The ECF RNA polymerase sigma factor SigW from Flavobacteriaceae poses a problem of mixed chemistry. Its site sets aliphatic and aromatic side chains beside charged residues and the exposed backbone of a short loop, so a binder must cover greasy surface while accommodating polar groups.

Target sequence: MTNADRHTLVLVGQLIAGEEKAFEQVMEAYYKKLLIYAYSYTNDYPQAQDIVQNVFLRLWECRQNINIKESFQGLLYKSVYNEYIDDYRRKKSSTIINEAYKQALNYAVDDNNHELVEDKIASIKREVEHLPTRCKQIFLLSKQDGLTNSEIATYLNISIKTVEYQIAQAYSTIRKKTETKIKKLAMILFSFIKLN

The starting design, an 80-residue minibinder with three helices: MDFVEELSRRFRRRMQELFRRVRRRAPDDVDLLSDLIFLYDAFLSAQREMDRADDDDDVRLILRFMRLFRLLRRISRRVR

Computed backbone of the complex, before any changes:
Amino acid sequence: MTNADRHTLVLVGQLIAGEEKAFEQVMEAYYKKLLIYAYSYTNDYPQAQDIVQNVFLRLWECRQNINIKESFQGLLYKSVYNEYIDDYRRKKSSTIINEAYKQALNYAVDDNNHELVEDKIASIKREVEHLPTRCKQIFLLSKQDGLTNSEIATYLNISIKTVEYQIAQAYSTIRKKTETKIKKLAMILFSFIKLN
Amino acid sequence: MDFVEELSRRFRRRMQELFRRVRRRAPDDVDLLSDLIFLYDAFLSAQREMDRADDDDDVRLILRFMRLFRLLRRISRRVR
């Protein structure tokens, strides 16, 4: 347990006791962190703000019922996640980041070795584009958007076993078509990664 | 922009550690290697956007790095 964790436990105790200054300090300490976390899911600043505001509102309203089993930060992040999943099911809002991501991919800033690596990556990515539609959708949610299997299952309203199966099928297809390319590229990356 | 640059440096360090671990523990796991390649591609894309961005683009860049950290953690759990 870190010194920051001990300070947080004191602050939470004051919050449970109804101290408004403690609530303000909790908001100041966590608002930006939770907003960043919420925005990583929503890709929409107003929506992320709404989610975080709702989380803090419920925290204050239900402060006497706060049960810290593992960590207060964990409780807050879980609350943001739960609020996002409920909203995401009702709203399918992914447009803004997809456009920004596509625009970023159009510009190359690299030397000769990086150009060769990017061409090889593009060859592998082409096989992802050839996956069956549901298989591709699930694979990209997992591998580009970073959703867990449970999150994907909730989002698509399908079983977690179906998600696992489709991801396995995507890997199998990609492996069968690009195994040699993947291995060669990985060896290059292990040897020539410049991370500055 | 200072915060975004800090996220980029932290991600770069964690990614390098992950690559070393995969090289040692699972160098022939093709599915894992493909995940590393997609992660690296996403990092290069984020770097290019960061190099082009002005100070007003911080929220979008923060989101991209948070997504990258989620991906990195998912892959890291598979290499234990």

All structures and binding effects here were computed, and would need experiments to confirm them. Each mutant was made from the best design so far, the parent sequence, and compared with it.

L63I, in the binder's third helix, left predicted affinity about the same. Leu63 had rested against target Tyr39, whereas the isoleucine met target Glu20, Phe23 and Trp60 in a shifted pose. Binder Arg14 gained a salt bridge to target Asp50, but binder Arg74 lost a hydrogen bond to the target backbone. The exchange brought no clear benefit and was not kept.

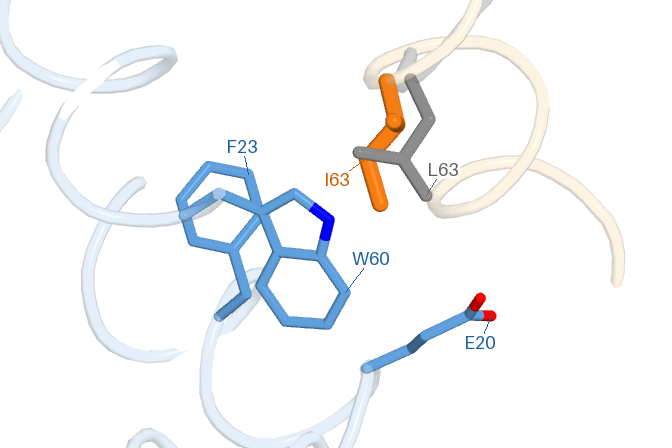
L63I near target Glu20, Phe23 and Trp60, with the old binder overlaid on the new pose, the old side chain gray, the new one orange and target residues blue. Here and below, any dashes link polar atoms that lie close in one sampled model; the description keeps to bonds found in a majority of the models.

With D31I, in the second helix, predicted binding was weaker. Isoleucine still touched target Tyr171 but could not replace the aspartate's salt bridge to target Arg175, and binder Val30 lost that arginine too as the pose moved. The charge pair probably mattered, and Asp31 stayed.

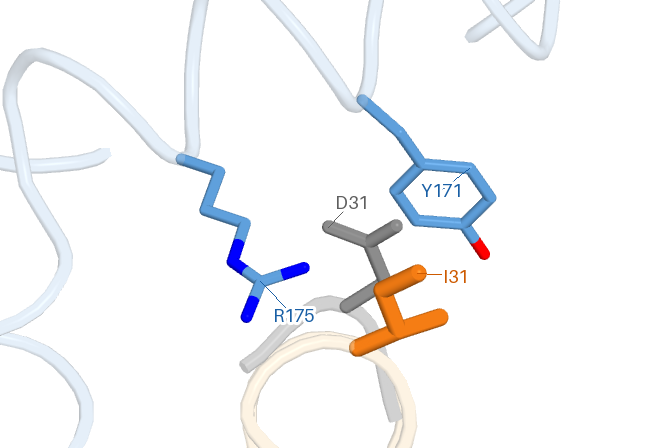
D31I beside target Tyr171 and Arg175.

Q16E in the first helix and R74Q in the third together increased predicted affinity. Gln16 had lacked a steady partner, while Glu16 lay against target Ile193, and nearby binder Arg20 gained a hydrogen bond to the backbone of target Lys194. Gln74 kept the hydrogen bond to the backbone of target Gly146 and gave up Leu147 and Thr148, but it also removed a positive charge from beside target Lys143. Relief of repulsion was a plausible contribution, though neither edit was tested alone. Both entered the parent sequence.

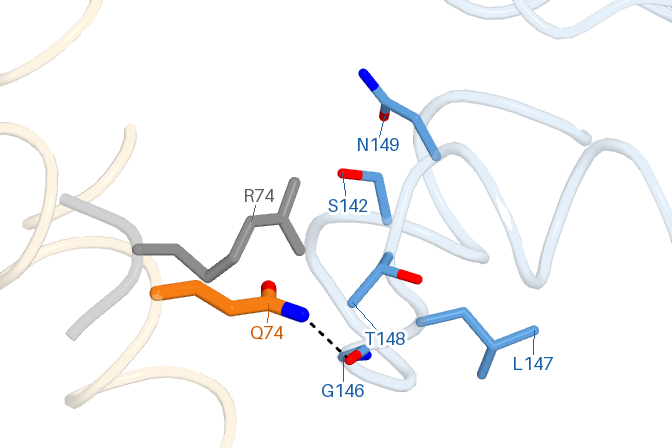
R74Q with target Ser142 and the stretch from Gly146 to Asn149.

The modelled interaction became far weaker with I37W and R70H. In the second helix, Ile37 had nestled among target Ile124, Ile182 and Leu185, and in the third, Arg70 had bonded to the backbone of target Gly146 and paired with Glu151. The mutant could not be placed reliably, so its contacts were unknown. Tryptophan may have been too bulky, and histidine would be a short, mostly neutral substitute for arginine. Neither was retained.

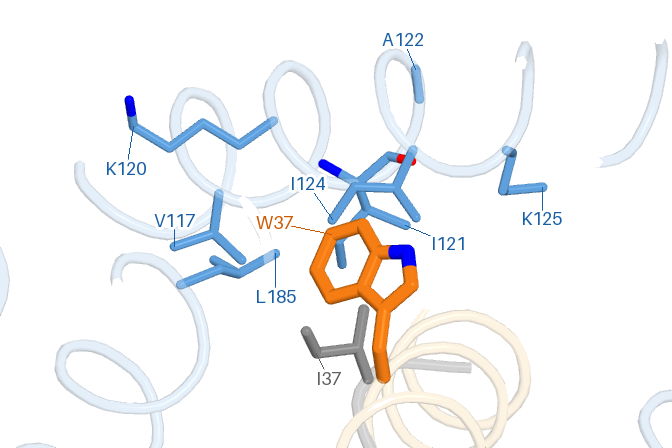
I37W superimposed on the parent's pose, among target residues including Ile121, Ile124 and Leu185.

L33Q with L71Y was strongly disfavored by the calculation and was dropped. Leu33, in the second helix, had covered target Ala186 and Phe190, while Leu71, in the third, had leaned on target Lys143 and Gly146. Again no dependable arrangement emerged. A polar amide on a greasy patch or a large ring against the loop could each have been responsible.

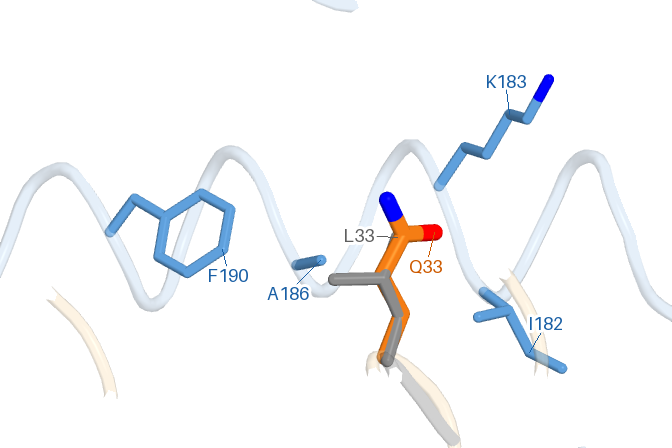
L33Q overlaid on the parent's pose near target Ile182, Lys183, Ala186 and Phe190.

For F38M, midway along the second helix, predicted affinity was lower. The phenyl ring had sat among target Ile124, Lys125, Val128 and Phe139, and methionine held none of them steadily. Other contacts went too, including that of binder Ser34 with target Ile182. A flexible chain apparently could not stand in for the broad, rigid ring, so Phe38 remained.

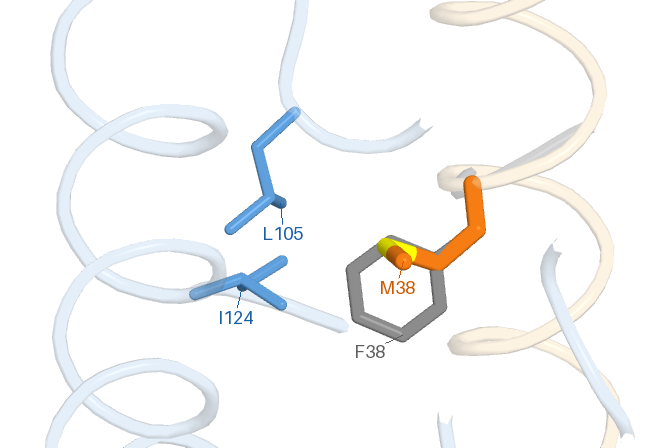
F38M with target Leu105 and Ile124, the old binder overlaid on the new pose.

Combining D31L with the third-helix edit R67K made predicted binding much weaker. In a shifted pose, Lys67 formed a salt bridge with target Asp145, which the arginine had only touched. Leu31 lay against target Tyr171 and Arg175 but had no charge to pair with the latter. That loss echoed D31I, although the lysine could have shared the blame. Both edits were discarded.

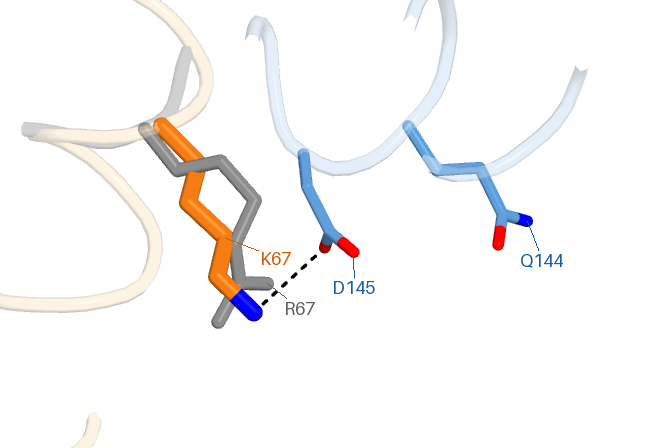
R67K near target Gln144 and Asp145, the old binder overlaid on the new pose.

R23M in the first helix and D35E in the second decreased predicted affinity sharply and were set aside. Met23 contacted target Met187 and Phe190 but lacked the arginine's hydrogen bond to the Phe190 backbone. Glu35 preserved the salt bridge to target Lys143 while losing the hydrogen bond to target Tyr171, and the pose moved. One extra methylene may have spoiled a closely fitted polar arrangement, but the two effects could not be separated.

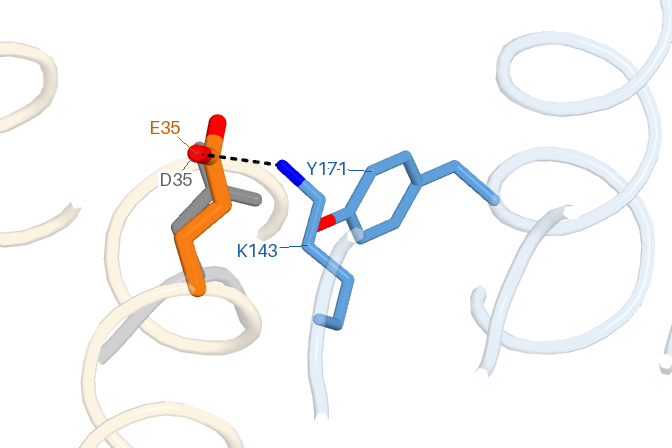
D35E with target Lys143 and Tyr171, the old binder overlaid on the new pose.

R20G and V59R, in the first and third helices, were favored by the calculation. Glycine gave up Arg20's contact with target Ile193 and its hydrogen bond to the backbone of target Lys194, and binder position 59 had no consistent partner before or after. The pose shifted, with further losses elsewhere. The contacts did not explain this result, but the mutant became the parent sequence.

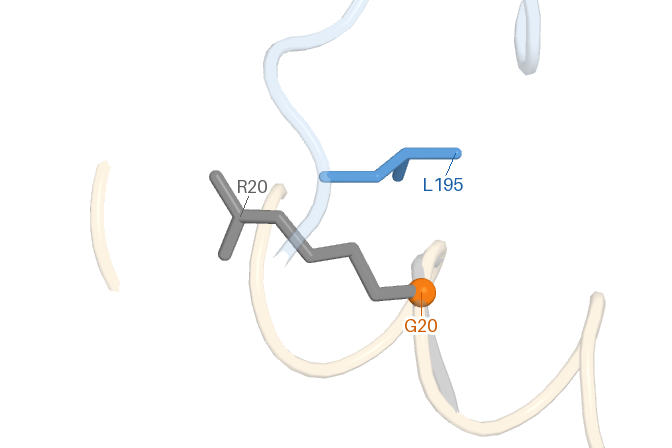
R20G near target Leu195, the old binder overlaid on the new pose.

Two first-helix edits, E16Y and F19Y, weakened the modelled interaction and were not kept. Despite some movement, Tyr16 still met target Ile193, and Tyr19 retained the phenylalanine's partners, target Leu189, Phe190 and Ile193. The contacts thus offered no clear cause, though a hydroxyl in such nonpolar surroundings may have been costly to strip of water.

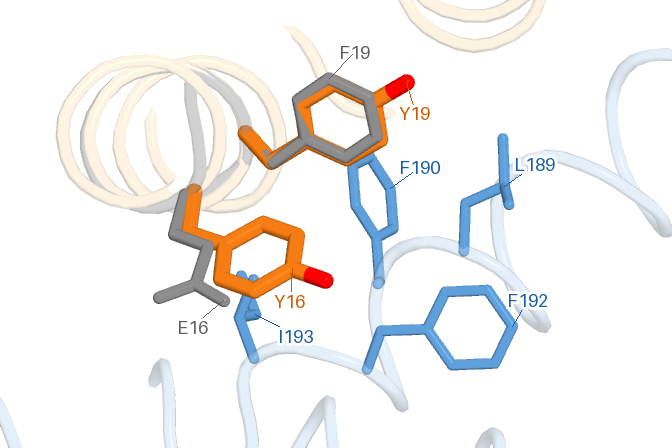
E16Y and F19Y with target Leu189, Phe190, Phe192 and Ile193, the old binder overlaid on the new pose.

In the mutant carrying D31F and L63M, predicted affinity was far lower. Phe31 touched target Tyr171 and Arg175 without the salt bridge, and in the altered pose binder Arg78 lost its hydrogen bond to that tyrosine. Neither leucine nor methionine at binder position 63 engaged the target steadily, so suspicion fell on the loss of Asp31. The parent sequence stood.

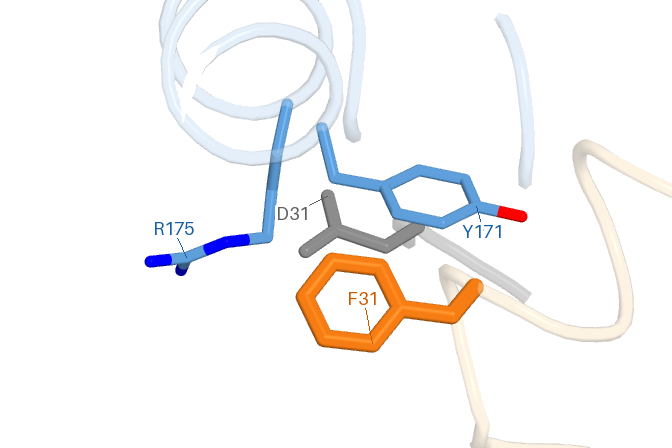
D31F beside target Tyr171 and Arg175.

L71K and Q74D, both in the third helix, gave much weaker predicted binding. Leu71 had lain against target Lys143, Gln144 and Gly146. The lysine found a hydrogen bond to target Ser142 but brought its charge close to Lys143. Asp74 lost the glutamine's hydrogen bonds to the backbone of target Gly146 and Leu147, perhaps because a carboxylate cannot donate them. New contacts elsewhere in the shifted pose evidently did not compensate, and the pair was dropped.

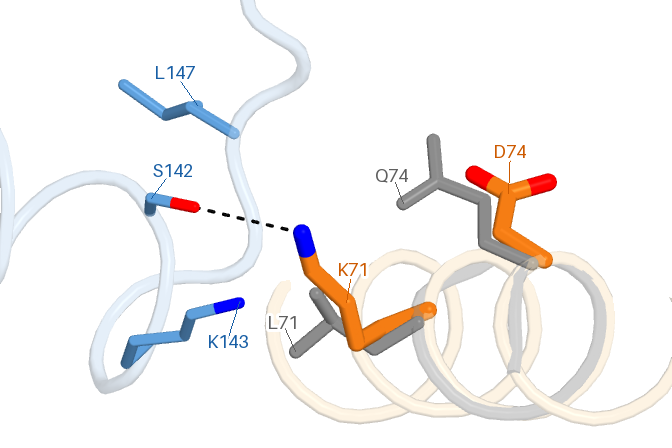
L71K and Q74D with target Ser142, Lys143 and Leu147, the old binder overlaid on the new pose.

R23E with the second-helix edit Y40Q was heavily disfavored by the calculation. Glu23 touched target Met187 where arginine had touched Phe190. Gln40 kept the tyrosine's partners, target Leu189 and Ile193, and added a hydrogen bond to the Leu189 backbone, but the binder adopted a different pose. An acid and a smaller amide probably suited this greasy helix poorly, and neither was carried forward.

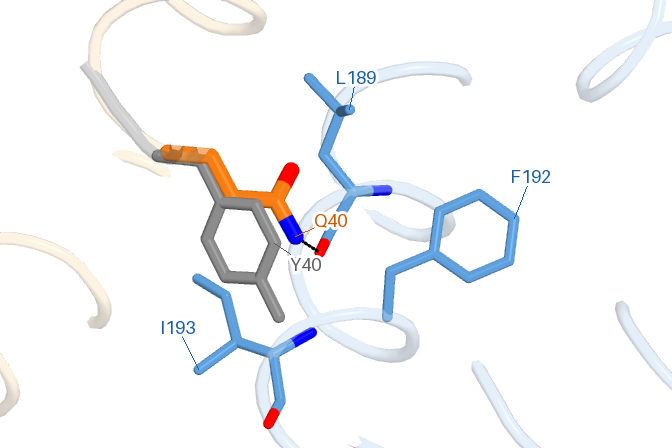
Y40Q near target Leu189, Phe192 and Ile193, the old binder overlaid on the new pose.

With R23L alone, the modelled interaction got stronger. Arginine had reached only target Phe190, whereas leucine also covered Ala186 and Met187. As the pose adjusted, binder Met15, Glu16 and Phe19 gained contacts with target Ile193, Lys194 and Ala186, respectively, although binder Leu33 and Leu36 left Phe190. A better hydrophobic match along the first helix was the likely reason, which also hinted that D35E had been the costly partner of R23M. Leu23 joined the parent sequence.

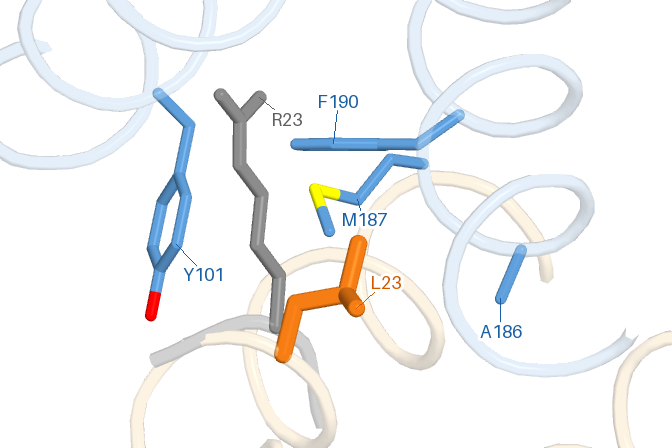
R23L with target Tyr101, Ala186, Met187 and Phe190, the old binder overlaid on the new pose.

R13E in the first helix, paired with L63W, made no appreciable difference to predicted affinity. Neither position held a lasting target contact before or after, which may explain why a charge reversal and a large ring were tolerated. The edits were not adopted.

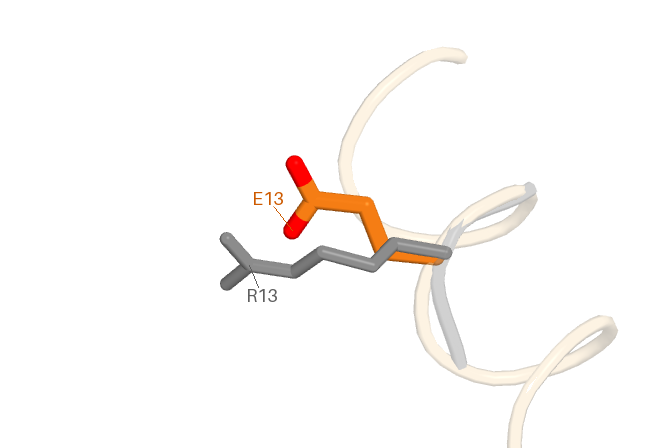
R13E, with the old binder overlaid on the new pose and no target residue near enough to draw.

After R24E, also in the first helix, predicted binding was essentially unchanged. Although adjacent to binder Leu23, neither side chain engaged the target consistently, and Arg24 stayed.

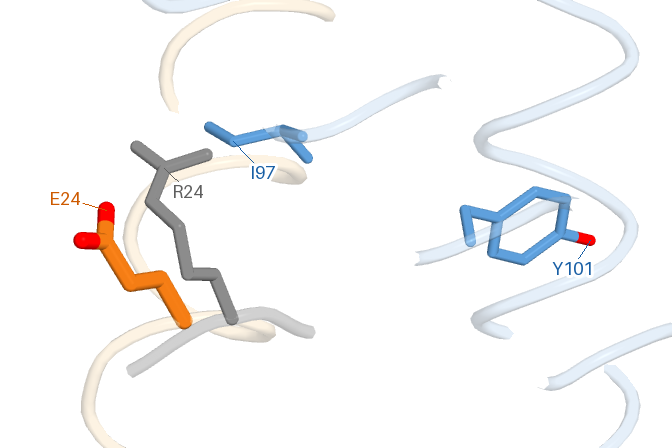
R24E with target Ile97 and Tyr101.

R13K with S34A was neither favored nor disfavored by the calculation. Binder position 13 remained without a partner, and in the second helix alanine touched target Ile182 just as serine had, suggesting that the hydroxyl was dispensable. Binder Gln74 settled back against target Gly146 to no evident advantage, so the parent sequence was retained.

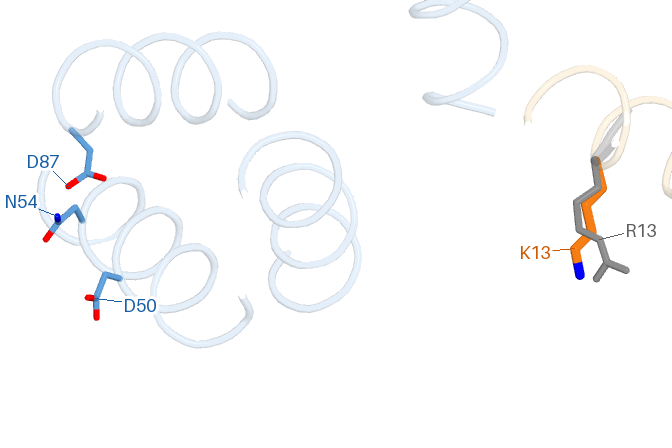
R13K with target Asp50, Asn54 and Asp87.

L63W on its own left the modelled interaction about as strong as before. Where leucine had no steady partner, tryptophan lay against target Glu20 and Trp60 in a shifted pose and hydrogen-bonded to the glutamate. Binder Arg14 gained a hydrogen bond to target Asn54 but approached the like charge of target Arg90. These contacts appeared to add little, and the edit was not kept.

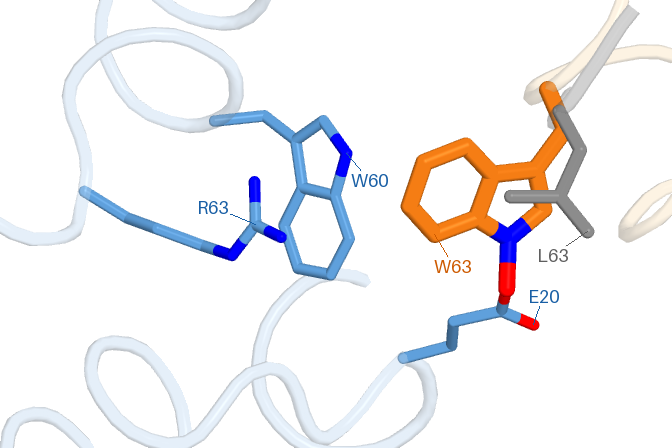
L63W near target Glu20, Trp60 and Arg63.

The best design overall therefore carried Q16E, R20G, R23L, V59R and R74Q. Its predicted affinity was far higher than that of the starting design, and its interface was modelled with confidence.

Final sequence: MDFVEELSRRFRRRMEELFGRVLRRAPDDVDLLSDLIFLYDAFLSAQREMDRADDDDDRRLILRFMRLFRLLRQISRRVR

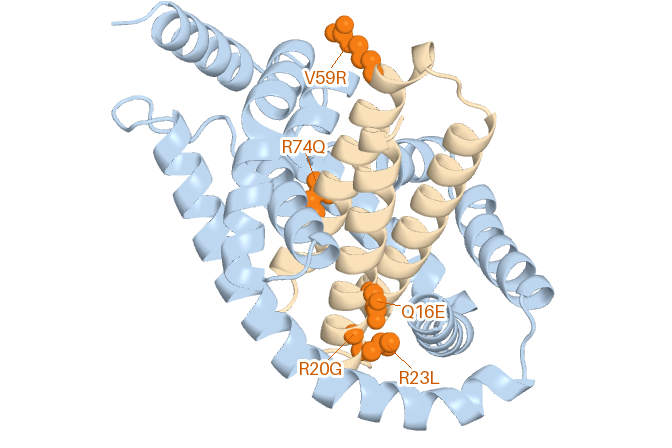
The final complex, with the target pale blue, the binder pale orange and side chains that differ from the start as orange spheres.

The predictions favored a binder that covered two hydrophobic areas. Binder Phe19 and Leu23, supported by Leu33 and Tyr40, lay along the target helix from Ala186 to Ile193, while binder Ile37 and Phe38 occupied the patch around target Ile124. Single edits supported leucine at 23 and an aromatic ring at 38. Paired edits argued less directly against more polar side chains at 19, 33 and 40 or more bulk at 37.

Around that core, the calculation preferred short acids, with binder Asp31 facing target Arg175 and binder Asp35 linking target Lys143 and Tyr171. Near the target loop, where all the evidence came from paired edits, it favored binder Arg70 opposite target Glu151, a leucine at binder position 71 and a neutral hydrogen-bond donor at 74. The substitutions tried at binder positions 13, 24, 34 and 63 offered no predicted gain. The changes to avoid, by these predictions, were a hydrophobic replacement for Asp31, loss of the Phe38 ring and, more tentatively, a longer acid at 35 or added positive charge beside target Lys143.